# Design review: a helical minibinder for a Planctomycetota attachment protein

A glycine interrupts one helix of the target site, leaving a bare patch of backbone among larger side chains. The target is the protein required for attachment to host cells, from Planctomycetota.

Target sequence: MQKFIDRRGRVWIVDIDNTTLRRVKTLTDVRLLDAIDGDLINRLATDPLLLGDVLFAICKPQADQQDVDDEAFAEGLAGDAIDEACKAVVDALVAYFPESRRRLLRKAADKQRMIETRGLEAIERRLDDPGLVDSIVSDLEQKLGVPMSNASSSNSPASSESTQGHSPSAN

Starting binder, 67 residues in three helices: SFPALASQFRQLLYSFFFYFLSDDDEDAEEGMEEVFEEAVELVGDEDFEEAFKEFKEDFKEFKKERR

Modelled complex:
């Protein structure tokens, strides 16, 4: 059972079955299983308005019980909540498939979680690397001690391309 | 900034997984290769590139087994 917590602290359960798929189709005109075909899945990952409409349709019974309308639901989908919601939808779609396909999909999702962690750590190391700052400082110190490296950098051709300033002669 | 890069990286990973789920194997493999190259360039780390290359090959093998 997949879930996410919205920006307002509400817990939403994302559970996909045939009743949910019909509701999503009825309310949003999105055929969620056909979403794997082509562009729709990428749009769900990168379009928070479409993601919000689909999630609201999935969560409609829970929203009704909490007296949360579509505007209030959409307001809760911002910041980190968007990433959590998208992850919950992916995991719920994986859980919907038959066991034979689900076993491979679960392995794939686990590996993706591992590579996500590795990539985020690598990005963080690069951004937190004091060597970037030290490299700038070291370059300035080398200018004071070894000015030749600075002269080599200044030889870069900085010419604007001439195509900007000329209209071709039209014949 | 870390939040912007992290968001871009996650979007690439979600796209990669969605291509993996696609039933059109030829489009899926092309999409996974494109996302792989973008993610490697975004992260800019050789150890990550090696890990992601192995990950990509695992996913291609998973797709063949699914058939």
């Amino acid at each position: 059972m997949q879930k996410f917590i919205d920006r307002r602290g509400r817990v939403w359960i994302v559970d996909i079955d045939n009743t949910t798929l019909r509701r999503v189709k009825t309310l949003t005109d999105v055929r969620l299983l056909d979403a794997i075909d082509g562009d729709l899945i990428n749009r769900l990952a990168t379009d928070p308005l479409l993601l919000g409409d689909v999630l609201f349709a999935i969560c409609k019974p829970q929203a009704d019980q909490q007296d949360v309308d579509d505007e209030a639901f959409a307001e809760g989908l911002a910041g980190d909540a968007i990433d959590e919601a998208c992850k919950a939808v992916v995991d719920a779609l994986v859980a919907y498939f038959p066991e034979s396909r689900r076993r491979l999909l679960r392995k794939a999702a686990d590996k993706q979680r591992m590579i996500e962690t590795r990539g985020l750590e690598a990005i963080e190391r690069r951004l937190d690397d004091p060597g970037l700052v030290d490299s700038i400082v070291s370059d300035l110190e080398q200018k004071l001690g070894v000015p030749m490296s600075n002269a080599s950098s200044s030889n870069s051709p900085a010419s604007s391309e001439s195509t900007q300033g000329h209209s071709p002669s039209a014949n | 900034s870390f939040p912007a890069l992290a968001s871009q990286f996650r979007q690439l990973l979600y796209s990669f997984f969605f291509y993996f789920l696609s039933d059109d194997d030829e489009d899926a493999e092309e999409g996974m290769e494109e996302v792989f190259e973008e993610a490697v360039e975004l992260v800019g780390d050789e150890d990550f590139e090696e890990a992601f290359k192995e990950f990509k090959e695992d996913f291609k093998e998973f797709k063949k087994e699914r058939r």

That glycine, target G119, lay beneath binder F9 and F48, with binder helices 1 and 3 supplying most of the interface. All structures and binding outcomes here were computed, not measured. Each round mutated the best design so far, called the parent, and was compared with it.

## Round 1: F48L

Binder F48, in helix 3, rested against target I115, R118 and G119. With leucine there, predicted binding was weaker, and the parent stayed. The variant could not be placed reliably on the target. A broad, flat ring probably covered the bare patch at the glycine better than a smaller, branched side chain.

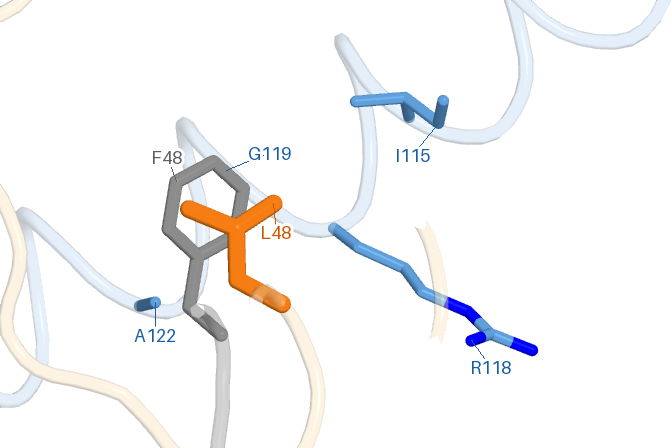
F48L, with the old side chain in gray, the new one in orange, and target I115, R118, G119 and A122 in blue. These views use one predicted model apiece and draw its polar contacts as dashes; the text goes by what most predictions agree on, which may be fewer bonds.

## Round 2: A6L/Y14F/F17S/V35A

In binder helix 1, A6 grazed target L120, Y14 touched target C86 and hydrogen-bonded to the backbone of target D83, and F17 sat among target V90, V94, A108, A109 and Q112. Binder V35 had no stable target contact.

The set was expected to reduce affinity and was dropped. No dependable binding geometry emerged. Serine may have left a largely nonpolar pocket empty, and Y14F removed a hydrogen-bonding hydroxyl, but neither effect was isolated.

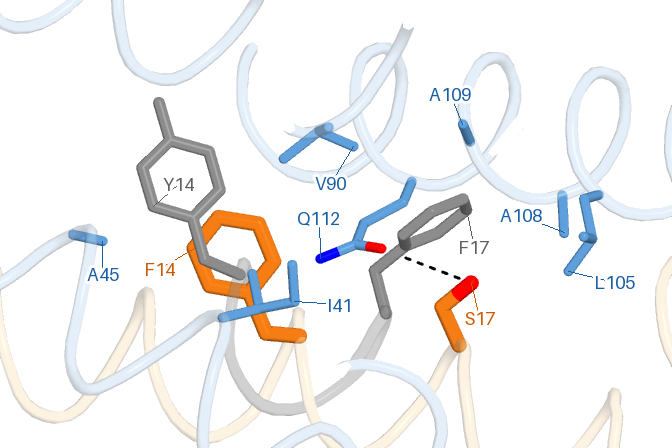
Y14F and F17S with target I41, A45, V90, L105, A108, A109 and Q112.

## Round 3: E65A

Binder E65, near the end of helix 3, leaned on target L104. Predicted binding was essentially unchanged, so the parent was retained. Alanine only brushed that leucine, suggesting that neither the glutamate's charge nor its reach contributed much.

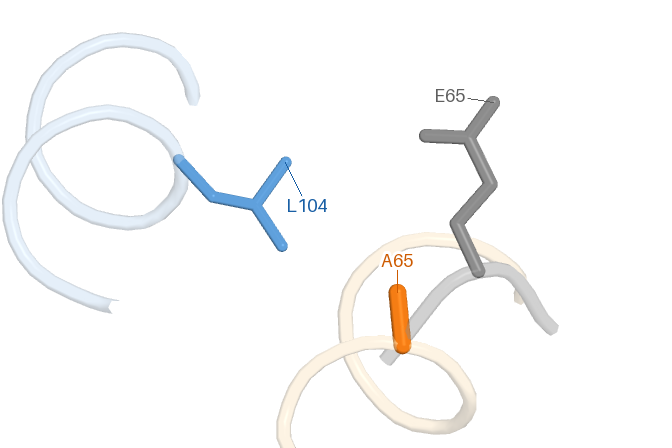
E65A beside target L104.

## Round 4: F2I/A6V/F48N/E65F

Binder F2 covered target I123, E124 and L127, and binder A6 skimmed target L120. In binder helix 3, F48 lay over the glycine patch and E65 met target L104.

Predicted binding weakened, and the mutations were discarded. The new contacts were uncertain. Given round 1, a small polar residue at binder position 48 was a plausible cause, although the other mutations may have contributed.

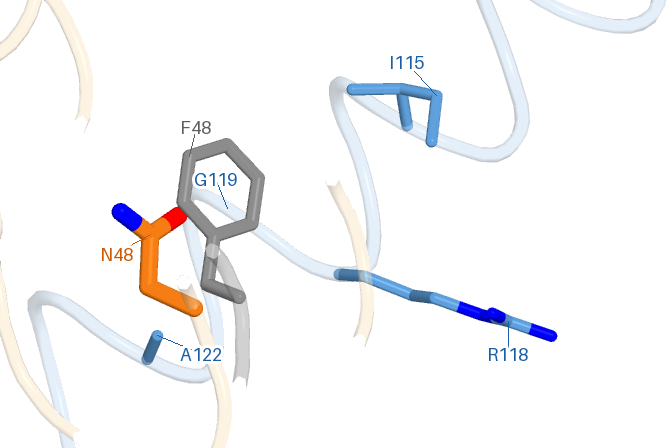
F48N with target I115, R118, G119 and A122.

## Round 5: F55Q

Binder F55, midway along helix 3, contacted target K111, Q112 and I115. Glutamine was expected to enhance affinity, and this variant became the parent.

Binder Q55 kept contact with target K111 and I115 and formed a hydrogen bond to target Q112, while binder F59 gained contact with target K111. This partly polar patch seemed to suit a side chain that could both pack with its methylenes and pair through its amide.

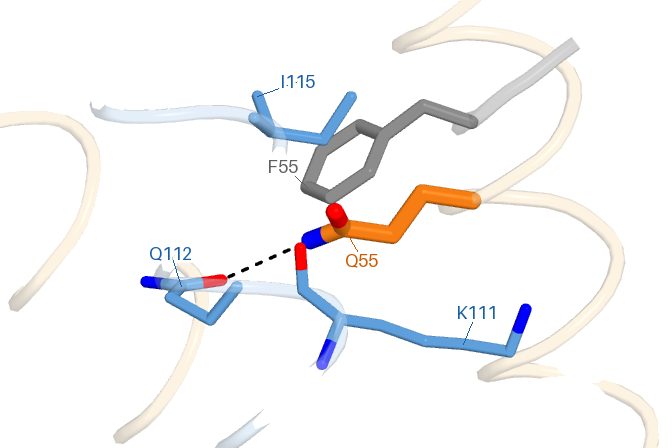
F55Q with target K111, Q112 and I115.

## Round 6: F2L

Binder F2, at the start of helix 1, lay against target I123, E124 and L127. Leucine left predicted binding about level and was not adopted. It still reached target E124 and L127 but lost I123, perhaps at little cost because binder L5, F9 and V43 also covered that residue.

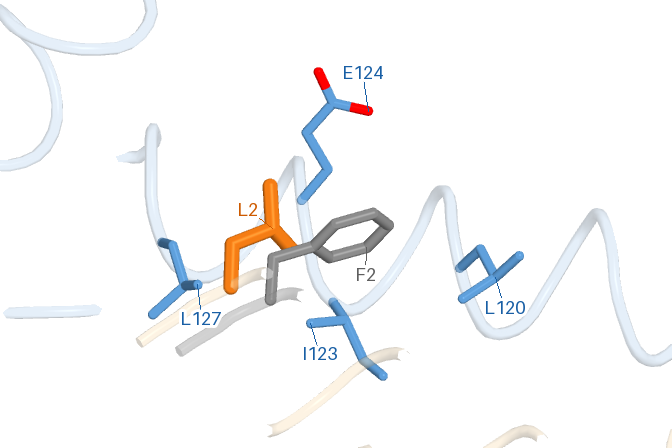
F2L with target L120, I123, E124 and L127.

## Round 7: F9W/R10F/S22F/V43L

Binder F9 nestled among target E116, G119, L120 and I123, and binder R10 formed salt bridges with target D83 and E116. Binder S22, in a loop, touched target I36. Binder V43, in helix 2, met target I123 and made a backbone hydrogen bond to target R126.

Predicted binding was far weaker, leaving the parent in place. The complex was poorly defined. Crowding by tryptophan and loss of the salt bridges were both reasonable explanations that this round could not separate.

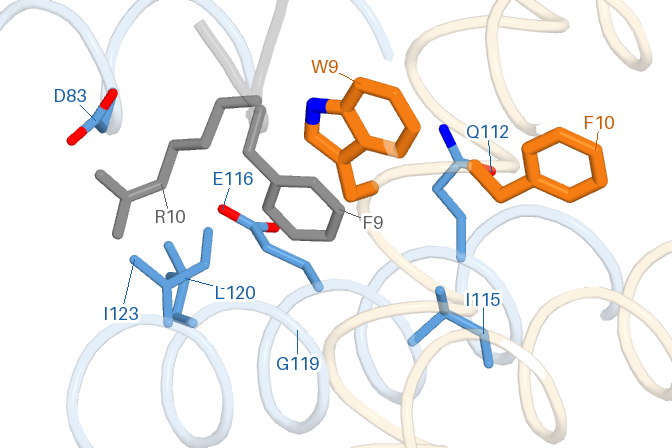
F9W and R10F laid onto the earlier design's pose, near target D83, E116, G119, L120 and I123.

## Round 8: L5A/F16Y/F18R/F52W

In binder helix 1, L5 contacted target I123 and L127, F16 grazed target Q112, and F18 touched target L93. Binder F52, in helix 3, rested on target I115.

Together the mutations were expected to reduce affinity, and none was kept. No trustworthy arrangement was found. Alanine may have given up useful packing, or arginine may have brought a charge into nonpolar surroundings.

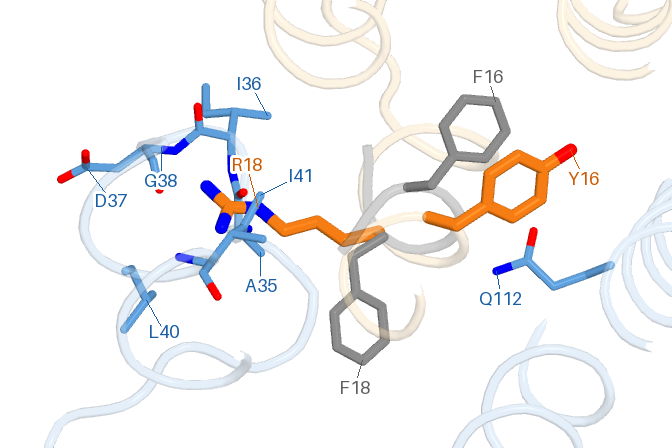
F18R and F16Y laid onto the earlier design's pose, near target A35, I36, D37, I41 and Q112.

## Round 9: F9W

Binder F9 lay over target G119, bordered by target E116, L120 and I123. Tryptophan alone made predicted binding far weaker and was rejected. Its contacts could not be established, but the hollow above the glycine was probably too tight for a fused double ring. This mutation could have sufficed for the loss in round 7, though that did not clear its companions.

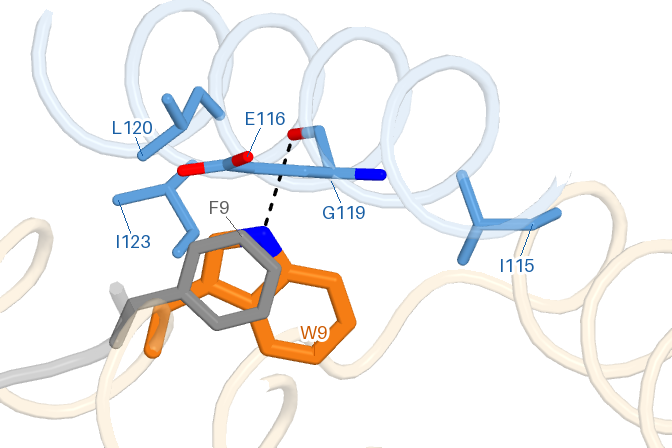
F9W with target I115, E116, G119, L120 and I123.

## Round 10: E41Q

Binder E41, in helix 2, made no lasting contact with the target. Expected affinity stayed about the same, as did the choice of parent. Glutamine found no steady partner either, so the charge here appeared unimportant to the interface.

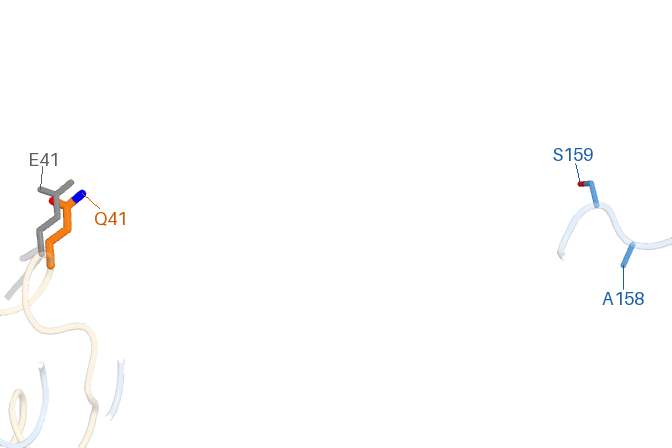
E41Q with target A158 and S159.

## Round 11: F2R

The ring of binder F2 touched target I123, E124 and L127. Arginine made no appreciable difference to predicted binding and was not carried forward. It replaced that packing with a salt bridge to target E124. Either the exchange was even or, as round 6 also suggested, this edge position contributed little.

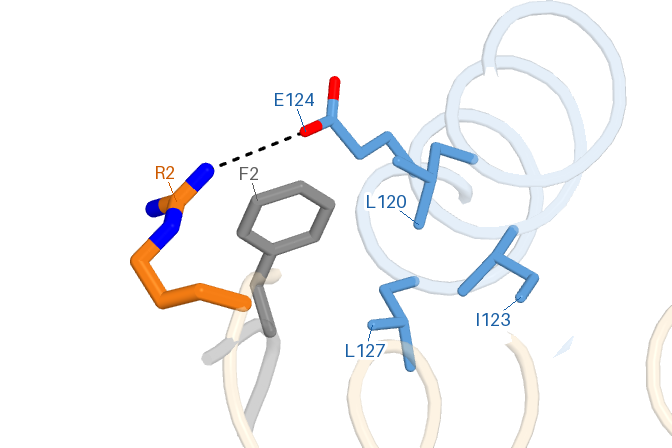
F2R with target L120, I123, E124 and L127.

## Round 12: F18H/F48Y/D58T/F62V

Binder F18 touched target L93, and binder F48 covered the glycine patch. Farther along binder helix 3, D58 formed a salt bridge with target K111, and F62 contacted target L104, K107, A108 and K111.

Weaker predicted binding ruled the set out. The variant's position on the target remained unresolved. The added hydroxyl at binder position 48 may have fitted poorly, but removing a salt bridge or shrinking binder F62 could also have mattered.

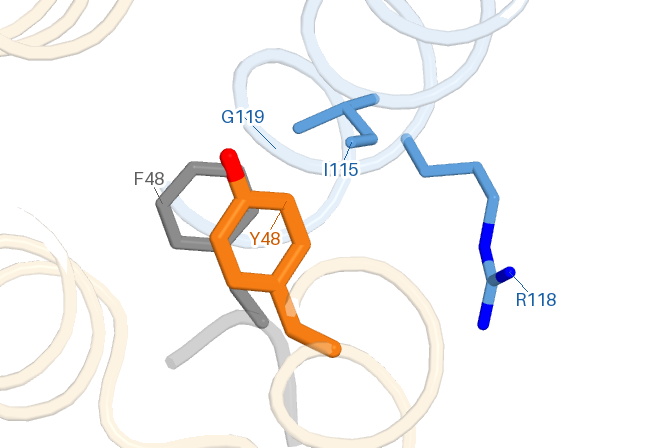
F48Y with target I115, R118 and G119.

## Round 13: F2V/Y19F/E38H/E41L

Binder F2 sat on target I123, E124 and L127, and binder Y19 touched target I41. Binder E38 and E41, in helix 2, had no regular target partners.

The combination was expected to reduce affinity sharply and was abandoned. It gave no reliable complex, and the parent's contacts did not explain so large a loss.

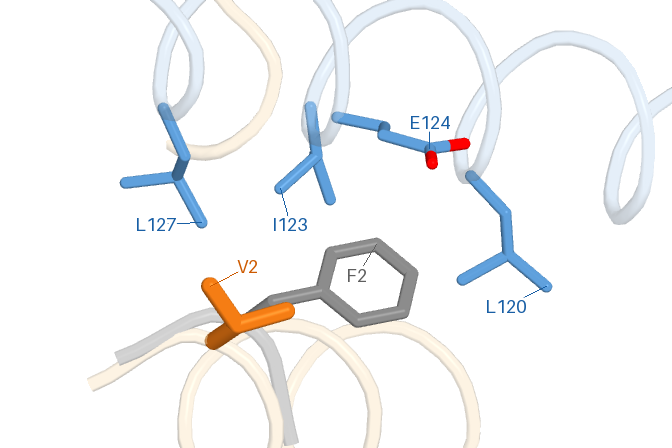
F2V laid onto the earlier design's pose, near target L120, I123, E124 and L127.

## Round 14: R10Y/Y19H/F48A/D58E

Binder R10 paired with target D83 and E116, and binder D58 with target K111. Binder Y19 met target I41, while binder F48 lay across the glycine patch.

Predicted binding fell far below that of the parent, which was kept. New contacts could not be assigned. Losing both the arginine's charge and the ring over the glycine was a likely explanation, with the share of each unknown.

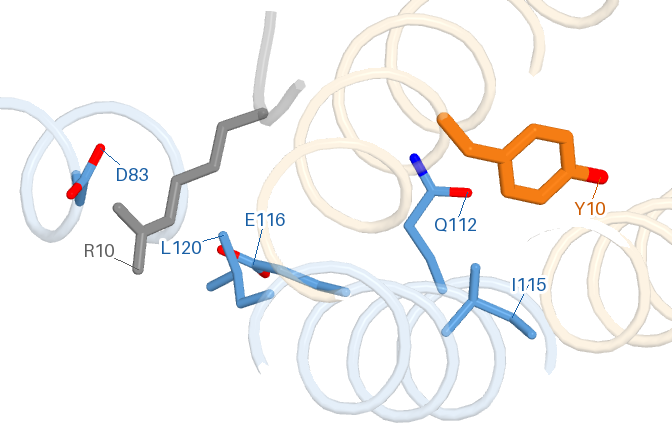
R10Y laid onto the earlier design's pose, near target D83, Q112, I115, E116 and L120.

## Round 15: F2Y/L5A/E38D/V43G

Binder F2, L5 and V43 surrounded target I123, with the first two also reaching target L127. Binder E38 had no persistent contact.

This variant's predicted binding was much weaker, and it was set aside. Its placement was uncertain. Shortening binder L5 and V43 together may have stripped the cover from target I123, and glycine could also have loosened the end of binder helix 2.

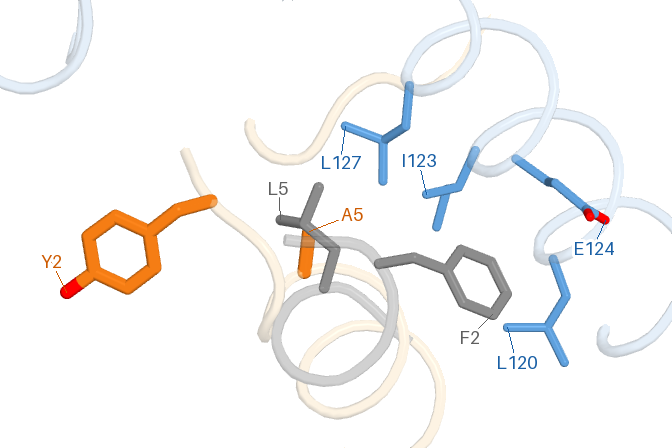
F2Y and L5A laid onto the earlier design's pose, near target L120, I123, E124 and L127.

## Round 16: F59M

Binder F59, in helix 3, rested against target A108 and K111. With methionine, predicted binding held roughly steady, and the parent remained. The new side chain only skimmed target A108 and Q112, and binder D58 lost its packing against target K111. A ring at binder position 59 therefore seemed dispensable.

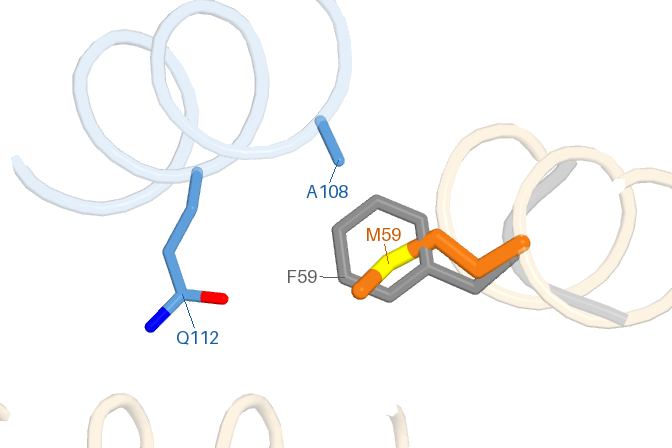
F59M, with the old binder laid onto the new pose, beside target A108 and Q112.

## Round 17: Q11G

Binder Q11, in helix 1, pressed against target A45. Glycine was expected to enhance affinity greatly, and it joined F55Q in the parent.

Binder G11 made only glancing contact with target N42 and A45. Nearby, binder Y14 gained target I41 and A45, and binder F18 gained target V90, while binder F17 and F20 lost target V90 and L105, respectively. Glycine usually costs helix stability, but removing the side chain may have let helix 1 settle more favorably against the target.

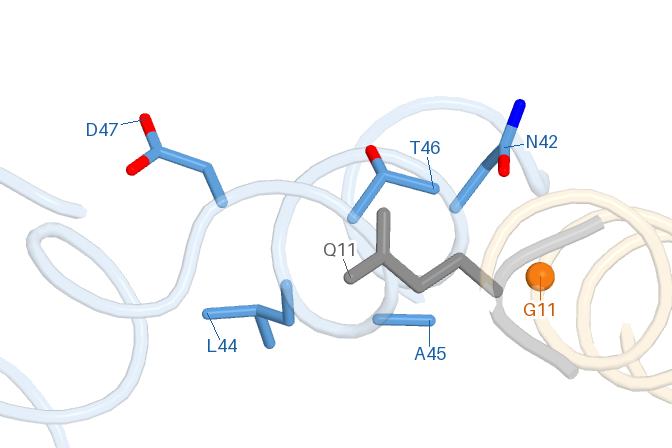
Q11G with target N42, L44, A45, T46 and D47.

## Round 18: S7R

Binder S7, one helical turn from G11, scarcely reached target A45, T46 and D83. Predicted binding was stronger with arginine, which was carried forward. Binder R7 formed a salt bridge with target D83, and its length and positive charge probably turned a marginal contact into a useful one.

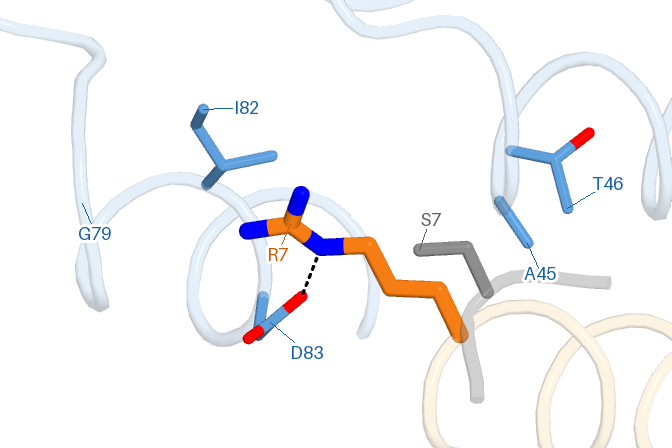
S7R with target A45, T46, G79, I82 and D83.

## Round 19: F17M/F18L/F20L/F59V

In this parent, binder F17 touched target V94, L105 and Q112, and binder F18 sat among target I36, I41, V90, L93, V94 and F97. Binder F20 met target L104 and A108, and binder F59 met target A108 and K111. The set was expected to enhance affinity and was adopted.

Binder M17 contacted target L105, A108 and Q112, and binder L18 contacted target A35, I36 and I41. Binder L20 lay on target L104 and L105, while binder V59 just brushed target A108. Binder L21 gained target I36 and V94, and binder Q55 added a hydrogen bond to the backbone of target A108. In exchange, binder L13 lost its backbone hydrogen bond to target Q112 and its contact with target I115, and binder Y14 lost target A45.

Smaller side chains that remained nonpolar may have fitted together better here, making room for binder L21. No single mutation could be credited.

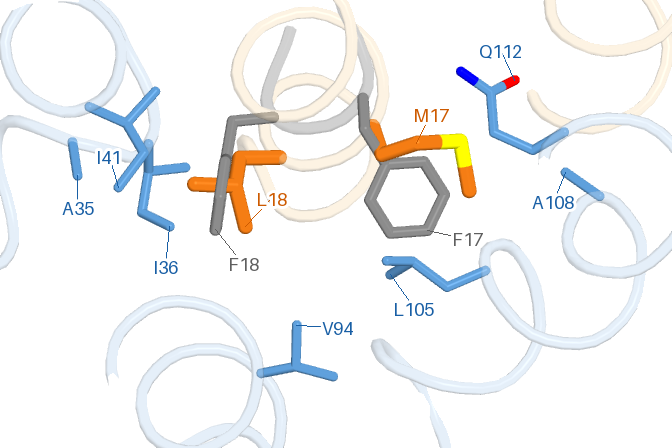
F18L and F17M with target A35, I36, I41, V94, L105, A108 and Q112.

## The resulting design

The best design was that of round 19, carrying S7R/Q11G/F17M/F18L/F20L/F55Q/F59V. Its predicted binding was far stronger than that of the starting binder, and its interface was modelled with confidence.

Final sequence: SFPALARQFRGLLYSFMLYLLSDDDEDAEEGMEEVFEEAVELVGDEDFEEAFKEQKEDVKEFKKERR

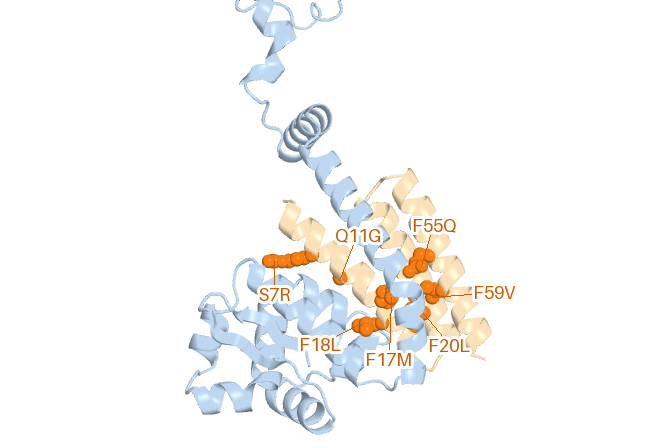
The whole final complex, with the target in pale blue, the binder in pale orange, and side chains that differ from the start as orange spheres.

## What this target wants from a binder

The predictions favored phenylalanine at binder positions 9 and 48, over target G119. Tryptophan at 9 and leucine at 48 each weakened predicted binding alone, and every combination that changed either position also lost ground. Binder L5 and V43 supplied nonpolar cover for target I123, though they were only mutated in groups.

Along the polar parts of the site, the predictions favored matching side chains: binder Q55 for target Q112, and binder R7 for target D83. The final model also paired binder R10, D23, D45 and D58 with target E116, R101, R125 and K111, respectively, but those salt bridges were never tested singly.

Opposite target A45, glycine at binder position 11 gave the largest predicted gain, and other small residues went untried. Against the nonpolar surface around target I36, I41, V94 and L105, the predictions favored binder Y14, M17, L18, L20 and L21 as a group. Sets that put polar or charged residues at binder positions 17 or 18 were disfavored, so these are provisionally worth avoiding. Binder positions 2, 41, 59 and 65 tolerated the single mutations tried and appeared to offer the most freedom.